Engineer: The target is the protein component of ribonuclease P from Eubacteriales, possibly just one domain: MKYTVSLKLNKDFKRLYYRGKFKASPVLVTYILKCRGKQCRMGITVSKKIGKAVVRNRVRRIIKAAYREVEPQFHLAGYDVVFVARSKAVEKKSTDISREMKKQLGALLAKK

The starting binder is a nanobody: EVQLVESGGGLVQAGGSLRLSCVASGITDDEIQLAWYRQPPGNERDWVATIVEDIEFEADSVKGRFTVSRDNAKNTLYLQMNSLEPEDTATYYCWDKQRNIWGQGTLVTVSS

In silico complex, binder last:
Amino acid sequence: MKYTVSLKLNKDFKRLYYRGKFKASPVLVTYILKCRGKQCRMGITVSKKIGKAVVRNRVRRIIKAAYREVEPQFHLAGYDVVFVARSKAVEKKSTDISREMKKQLGALLAKK
Amino acid sequence: EVQLVESGGGLVQAGGSLRLSCVASGITDDEIQLAWYRQPPGNERDWVATIVEDIEFEADSVKGRFTVSRDNAKNTLYLQMNSLEPEDTATYYCWDKQRNIWGQGTLVTVSS
Repeated sequence: MKYTVSLKLNKDFKRLYYRGKFKASPVLVTYILKCRGKQCRMGITVSKKIGKAVVRNRVRRIIKAAYREVEPQFHLAGYDVVFVARSKAVEKKSTDISREMKKQLGALLAKK
Repeated sequence: EVQLVESGGGLVQAGGSLRLSCVASGITDDEIQLAWYRQPPGNERDWVATIVEDIEFEADSVKGRFTVSRDNAKNTLYLQMNSLEPEDTATYYCWDKQRNIWGQGTLVTVSS
């Protein structure tokens, strides 16, 4: 079940980093920003310091898998969301990432 | 308490290079997102560059000429400025987004 489309444009990533809120841990950083649109747009950033292409592609896949599990548990319509992989993600499984992702999204969406 | 101290500013001729440093003092948790801003004489503070983890991005006006980086062991943020132009003349500030803390600034003057 997919309620999310891809965040594609470099300018949208830049805006999210500039204007958005974030939470972080040794494995993952989550950025969110409420936007005008009706859909959730999600992007994943995996830098070259994470490793070679094979390693980066694996990390991207486990973050995508984690997001598929976590997405239904939150009301993300109208948000831009970006996940930034950190070095400790390399040694993790998608279930480890989803546990952290759920914590970070819960904190970011909580009323203050 | 956390303080940010910029250094490395000065007078340089057009076409020249400078490297700015921003040293954070005080023990902190992770510094996820750091940035450089500048305030040209008589103008408002403008965004220059940001680093999120090891991912850098910069304003269009400095793209290809300025590079942001950091050394976490030294709690130091850097801005390498190449091919300087007179319009780069400004006071340069570093900013910790997580804590909303600014440094005192370092003046860069680029002469013709």

Where do they meet?

Analyst: Every structure and binding outcome here is computed, not measured. Numbering runs sequentially along each chain, without an antibody scheme. The target offers a strand surface bearing F22, A24, V29, Y31 and T45, bordered by helical K14, Y17, Y18 and K49 and loop residues G20, S47 and R86. It is aromatic and positively charged, and all three of the binder's CDR loops reach it.

Engineer: Is this binder improved by I32V, I55D and F57I?

Analyst: It appears not; predicted binding is far worse, with no reliable pose. In CDR1, I32 rests against target F22, A24, V29 and R86. In CDR2, I55 meets target T45 and S47, and F57 meets target K14 and Y17. Shrinking two hydrophobic side chains and charging another may remove too much packing.

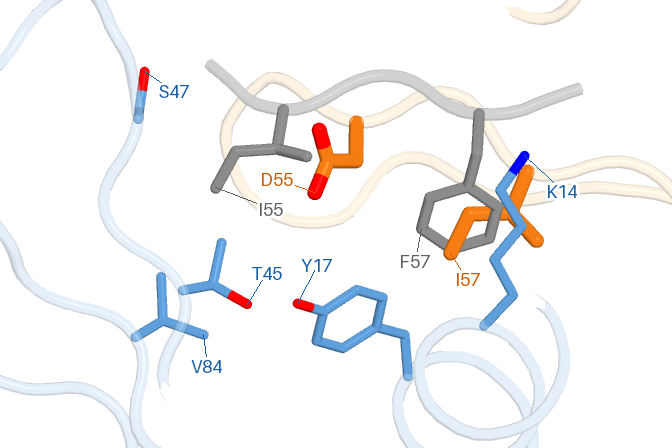
F57I and I55D near target K14, Y17, T45 and S47, with old side chains gray, new ones orange and target residues blue. Only one of the repeated predictions is pictured each time, with dashes for its possible hydrogen bonds; some don't hold up in repeat predictions, and the text doesn't count them.

Engineer: Estimate whether I32L with E53D and K97S improves, impairs or maintains binding.

Analyst: Likely impairs, severely; the prediction finds no convincing complex. Binder E53 in CDR2 forms a salt bridge with target R86, while K97 in CDR3 hydrogen-bonds to the target backbone at Y17, Y18 and G20. Aspartate and serine may be too short for those jobs, and leucine reshapes the packing at position 32.

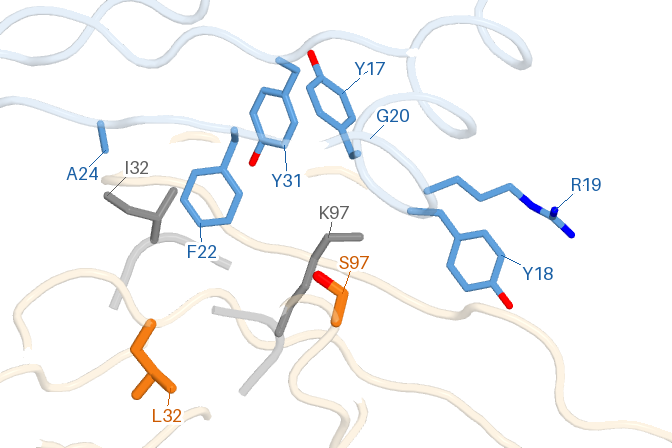
K97S and I32L beside target Y17, Y18, G20, F22 and A24.

Engineer: What is your verdict on Q33M, D54Y and I55Y: a help, a hindrance or neither?

Analyst: A large predicted hindrance, leaving the binder without a dependable placement. Binder Q33 hydrogen-bonds to target Y31 and the Y17 backbone, which methionine cannot replicate. Binder D54 hydrogen-bonds to target S47 and lies against K49, where two adjacent tyrosines may be too bulky.

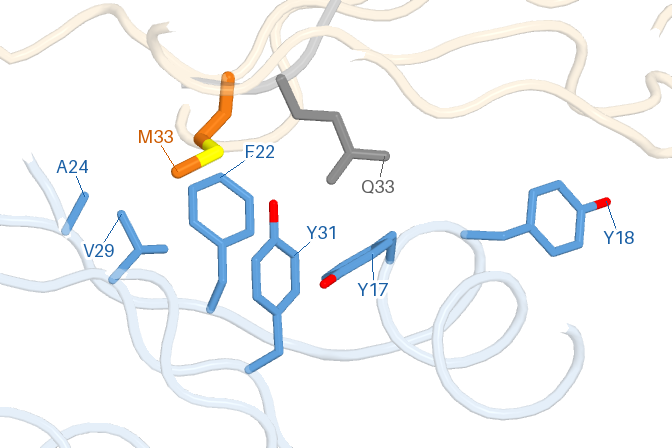
Q33M among target Y17, F22 and Y31.

Engineer: Will the target be bound less tightly after I32V alone?

Analyst: No, about equally tightly in the prediction. Valine keeps target F22 and V29 but gives up A24 and R86, suggesting those latter contacts are dispensable. The starting design remains the reference, the best so far on which each mutant is built.

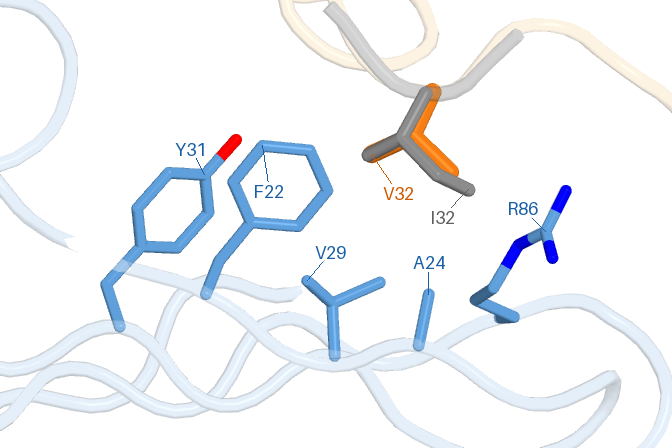
I32V with target F22, A24, V29 and R86.

Engineer: Do I32V, D54W and E58Y render the binder less effective?

Analyst: Yes, far less effective by prediction, and no trustworthy pose emerges. I32V is tolerated alone, and binder E58 only grazes target K14. D54W is a plausible culprit, putting a large ring where a small acid meets target S47 and K49, but E58Y may contribute.

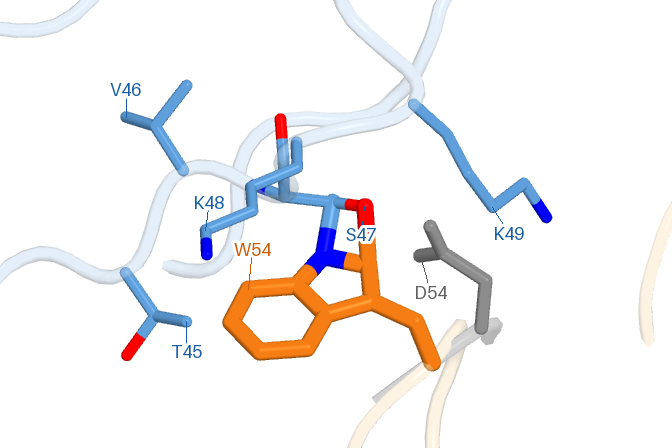
D54W near target S47, K48 and K49.

Engineer: Would I regret ordering E31P, I32V and Q98E, binding-wise?

Analyst: No, predicted binding improves, and this mutant becomes the reference. Binder E31 has no steady contact, whereas proline brushes target R86. Binder V32 meets target F22 and V29, and position 98 stays against F22. Binder D30 loses its salt bridge to target R86, so the contacts do not explain the gain.

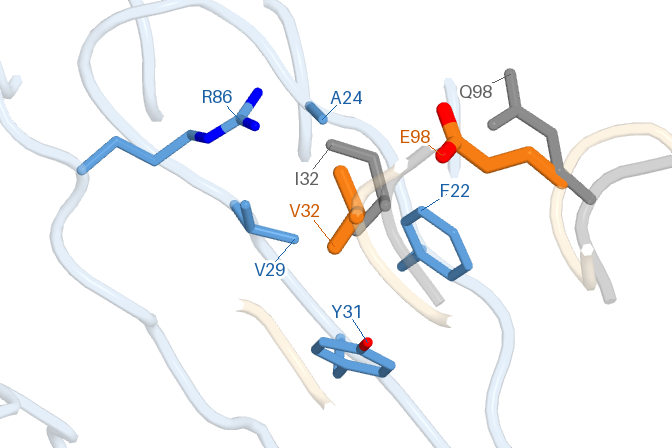
I32V and Q98E beside target F22, V29 and R86.

Engineer: Is that reference improved by P31E, V32I and E56S?

Analyst: It appears not; computed binding falls sharply and the placement becomes uncertain. Two substitutions restore starting residues, and binder E56 has no lasting target contact. The cause might be E56S, or the old CDR1 combined with binder E98; the contacts cannot say.

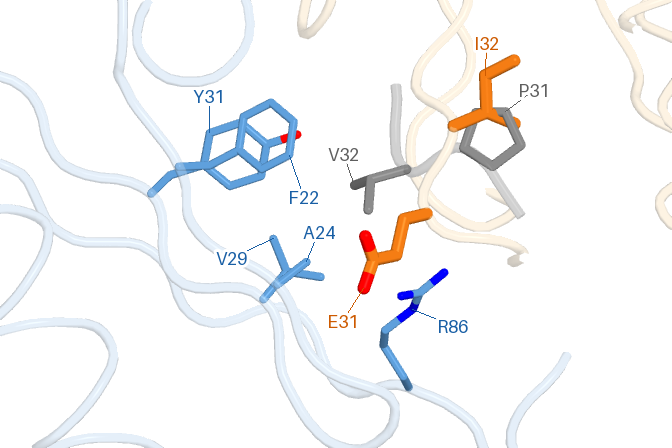
P31E and V32I, overlaid on the reference pose, near target F22, V29 and R86.

Engineer: Estimate the effect of D30N, E53A and E98K on binding.

Analyst: They likely impair it greatly, with no credible complex predicted. E53A removes the salt bridge to target R86, D30N neutralizes an acid near that arginine, and E98K reverses a charge beside target F22. Together they make the binder more positive, probably a poor match for this basic site.

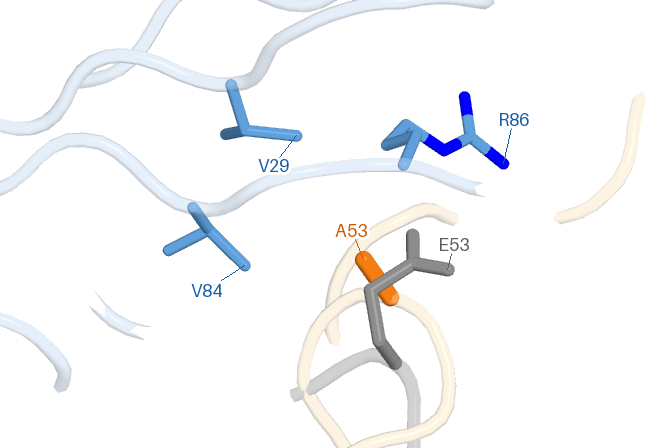
E53A with target V29, V84 and R86.

Engineer: Are D29E, E98Q and R99Y a help, a hindrance or neither?

Analyst: A predicted help, and all three carry forward. The longer binder E29 just reaches target P26 and R86, where aspartate makes no steady contact. Binder Q98 keeps target F22, and binder D54 gains a hydrogen bond to the target K49 backbone. Neither residue at 99 holds a contact, though shedding positive charge may help. No single substitution can take the credit.

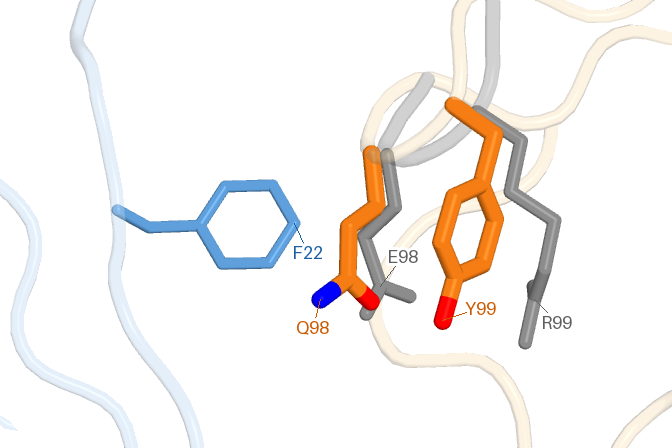
E98Q and R99Y with target F22.

Engineer: Will the target be bound less tightly after P31L, V52T and E58Y?

Analyst: Yes, less tightly, as modelled. Binder V52 nestles against target Y17 and Y31; threonine keeps the first contact but trades the second for a hydrogen bond. Binder I55 shifts from target S47 to Y17. Position 31 still skims target R86 and position 58 stays free, so added polarity at 52 is one suspect.

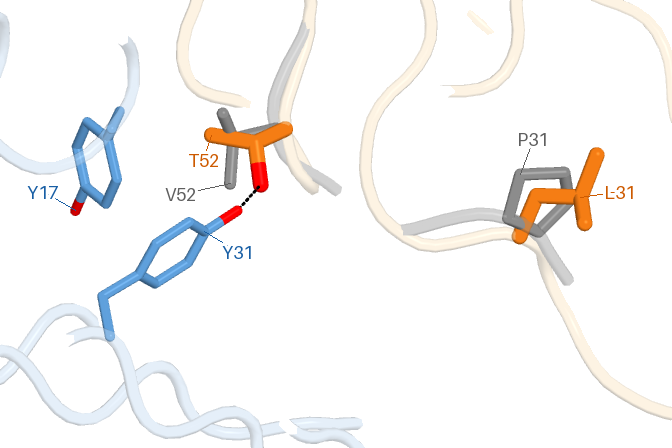
V52T and P31L with target Y17 and Y31.

Engineer: Do P31L and V52T with E56T make the binder less effective?

Analyst: Yes, it is predicted to be less effective. Binder T52 again swaps packing for a hydrogen bond to target Y31, and binder D54 loses its bond to the target K49 backbone. Position 56 makes no steady contact either way. Both mutants share P31L and V52T, leaving their effects entangled.

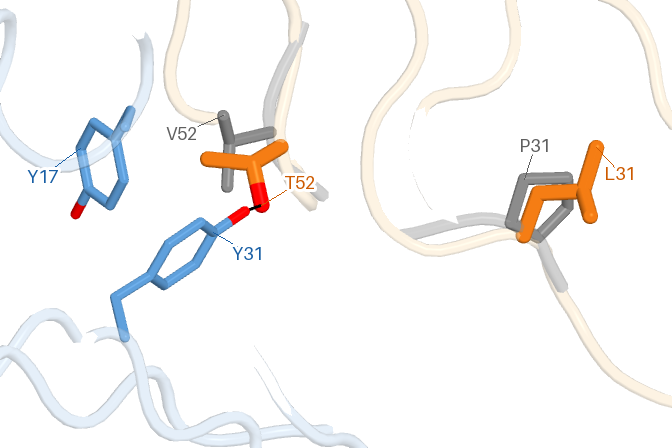
V52T and P31L in this mutant, with target Y17 and Y31.

Engineer: Is P31L alone something I'd regret ordering?

Analyst: No, it improves computed binding and joins the reference. Leucine, like proline, only brushes target R86. Binder D54 loses its bond to the target K49 backbone, and binder I55 leaves target S47, so the contacts offer no explanation. The result does point away from leucine as the cause of the previous two setbacks.

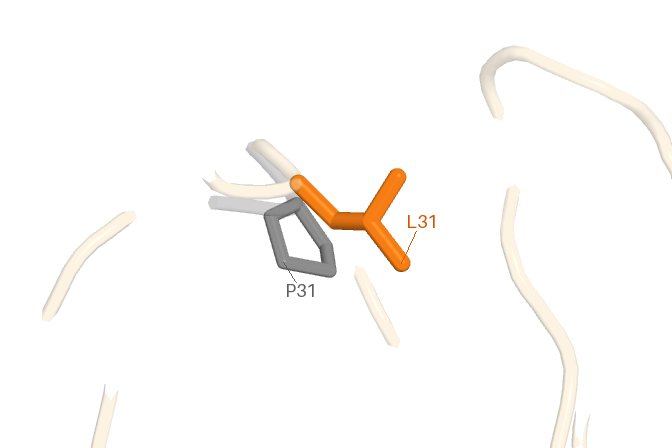
P31L, with no target residue close enough to draw.

Engineer: Is the binder improved by adding E56T?

Analyst: It appears not; predicted binding is about the same, so the reference keeps E56. Neither side chain engages the target steadily, though binder E53 picks up target V84. This mutant differs from the poorer P31L, V52T, E56T combination only at 52, which isolates V52T as harmful. Presumably the target's tyrosines prefer a methyl group there to a hydroxyl.

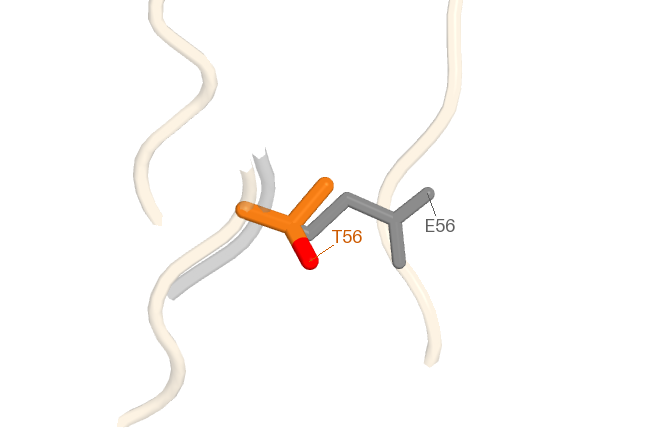
E56T, with no target residue within drawing range.

Engineer: Estimate whether E29D, L31E and F57Y improve, impair or maintain binding.

Analyst: They likely impair it, by a wide predicted margin. Shortening binder E29 loses its packing against target P26, and binder D30 loses a backbone hydrogen bond with target R86. Binder E31 only skims that arginine, while Y57 retains target K14 and Y17. New contacts from binder framework W47 to target K14 and Y18 do not compensate.

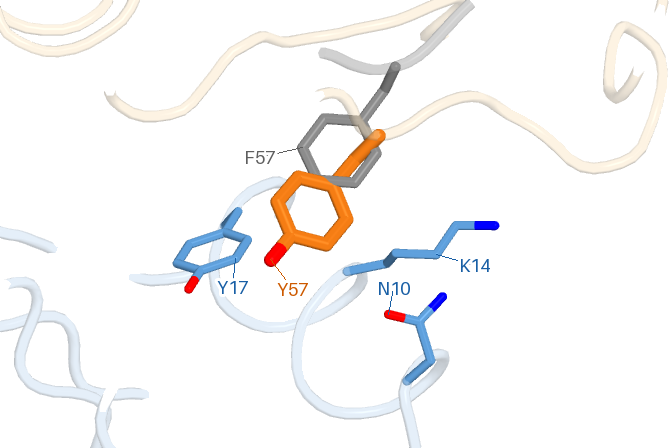
F57Y beside target N10, K14 and Y17.

Engineer: And your verdict on E29D and L31E with E58Y instead?

Analyst: A major hindrance in the prediction. Binder position 29 again loses target P26, while binder E31 and Y58 merely graze target R86 and K14, respectively. With binder F57 intact, the shared CDR1 pair is the likelier cause, though its members are not separated. Extra negative charge is apparently no guarantee, even against a basic site.

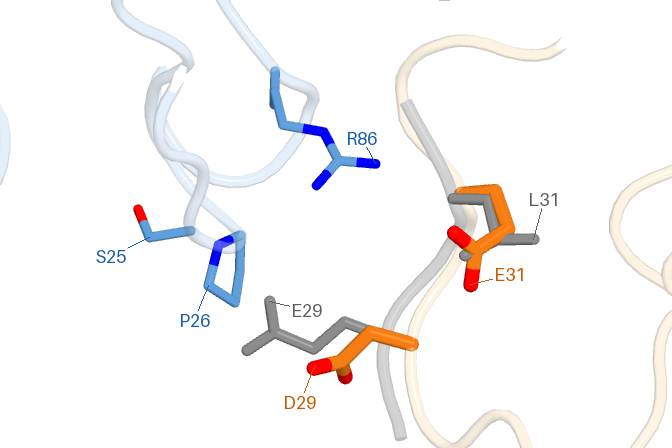
E29D and L31E near target S25, P26 and R86.

Engineer: Will the target be held less tightly after Q33D, V52P and D54L?

Analyst: Yes, far less tightly by prediction, with no well-defined pose. Aspartate is shorter than binder Q33 and lacks its hydrogen-bond donor for the target Y17 backbone. Proline may distort CDR2 where valine meets target Y17 and Y31, and leucine's side chain cannot hydrogen-bond to target S47. Any of these could contribute.

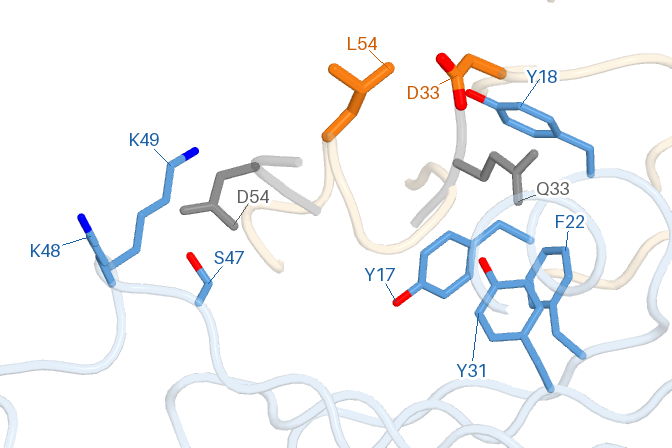
D54L and Q33D with target Y17, Y31, S47 and K49.

Engineer: Do I55R, E58Y and Q98E render the binder less effective?

Analyst: Yes, much less effective, as computed. Binder I55 lies against target T45, whereas arginine hydrogen-bonds to target N10 and leans on F13. Binder E53 and D54 lose their packing against target R86 and K49, respectively. Position 98 keeps target F22 and position 58 remains free. Arginine may pull CDR2 out of place, although every mutant containing E58Y also fares poorly.

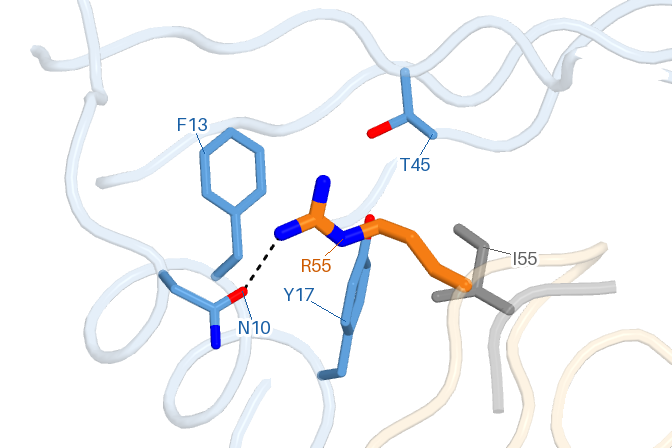
I55R among target N10, F13, Y17 and T45.

Engineer: Which design comes out best overall?

Analyst: The reference carrying D29E, P31L, I32V and R99Y, with position 31 amounting to E31L from the start. Its predicted binding is far better than the starting design's, with moderate confidence in the interface: EVQLVESGGGLVQAGGSLRLSCVASGITEDLVQLAWYRQPPGNERDWVATIVEDIEFEADSVKGRFTVSRDNAKNTLYLQMNSLEPEDTATYYCWDKQYNIWGQGTLVTVSS

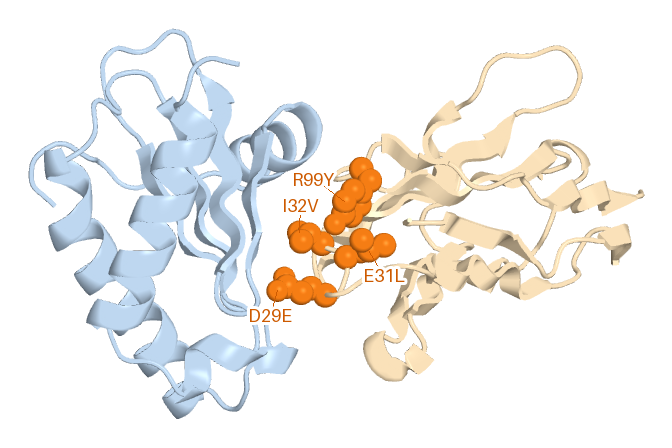
The final complex, with the target pale blue, the binder pale orange and side chains that differ from the start as orange spheres.

Engineer: What does this target want from a binder?

Analyst: The predictions favor hydrophobic packing framed by well-placed polar groups. On the binder, that means valine or isoleucine at 32 against target F22 and V29, valine at 52 against target Y17 and Y31, isoleucine at 55 on target T45, and phenylalanine at 57 against target K14 and Y17. Long hydrogen-bond donors, binder Q33 and K97, reach the target backbone at Y17, Y18 and G20, while binder Q98 rests on target F22. Binder E53 forms salt bridges with target K49 and R86, and binder D54 hydrogen-bonds to target S47. In CDR1, they favor E29 reaching target P26, and leucine over proline at 31 despite its scant contact.

They disfavor threonine at 52 and mutants that restore both D29 and E31. Bulky residues at 54, charged ones at 55 and shorter side chains at 33, 53 or 97 also look worth avoiding, though those warnings rest on combined substitutions.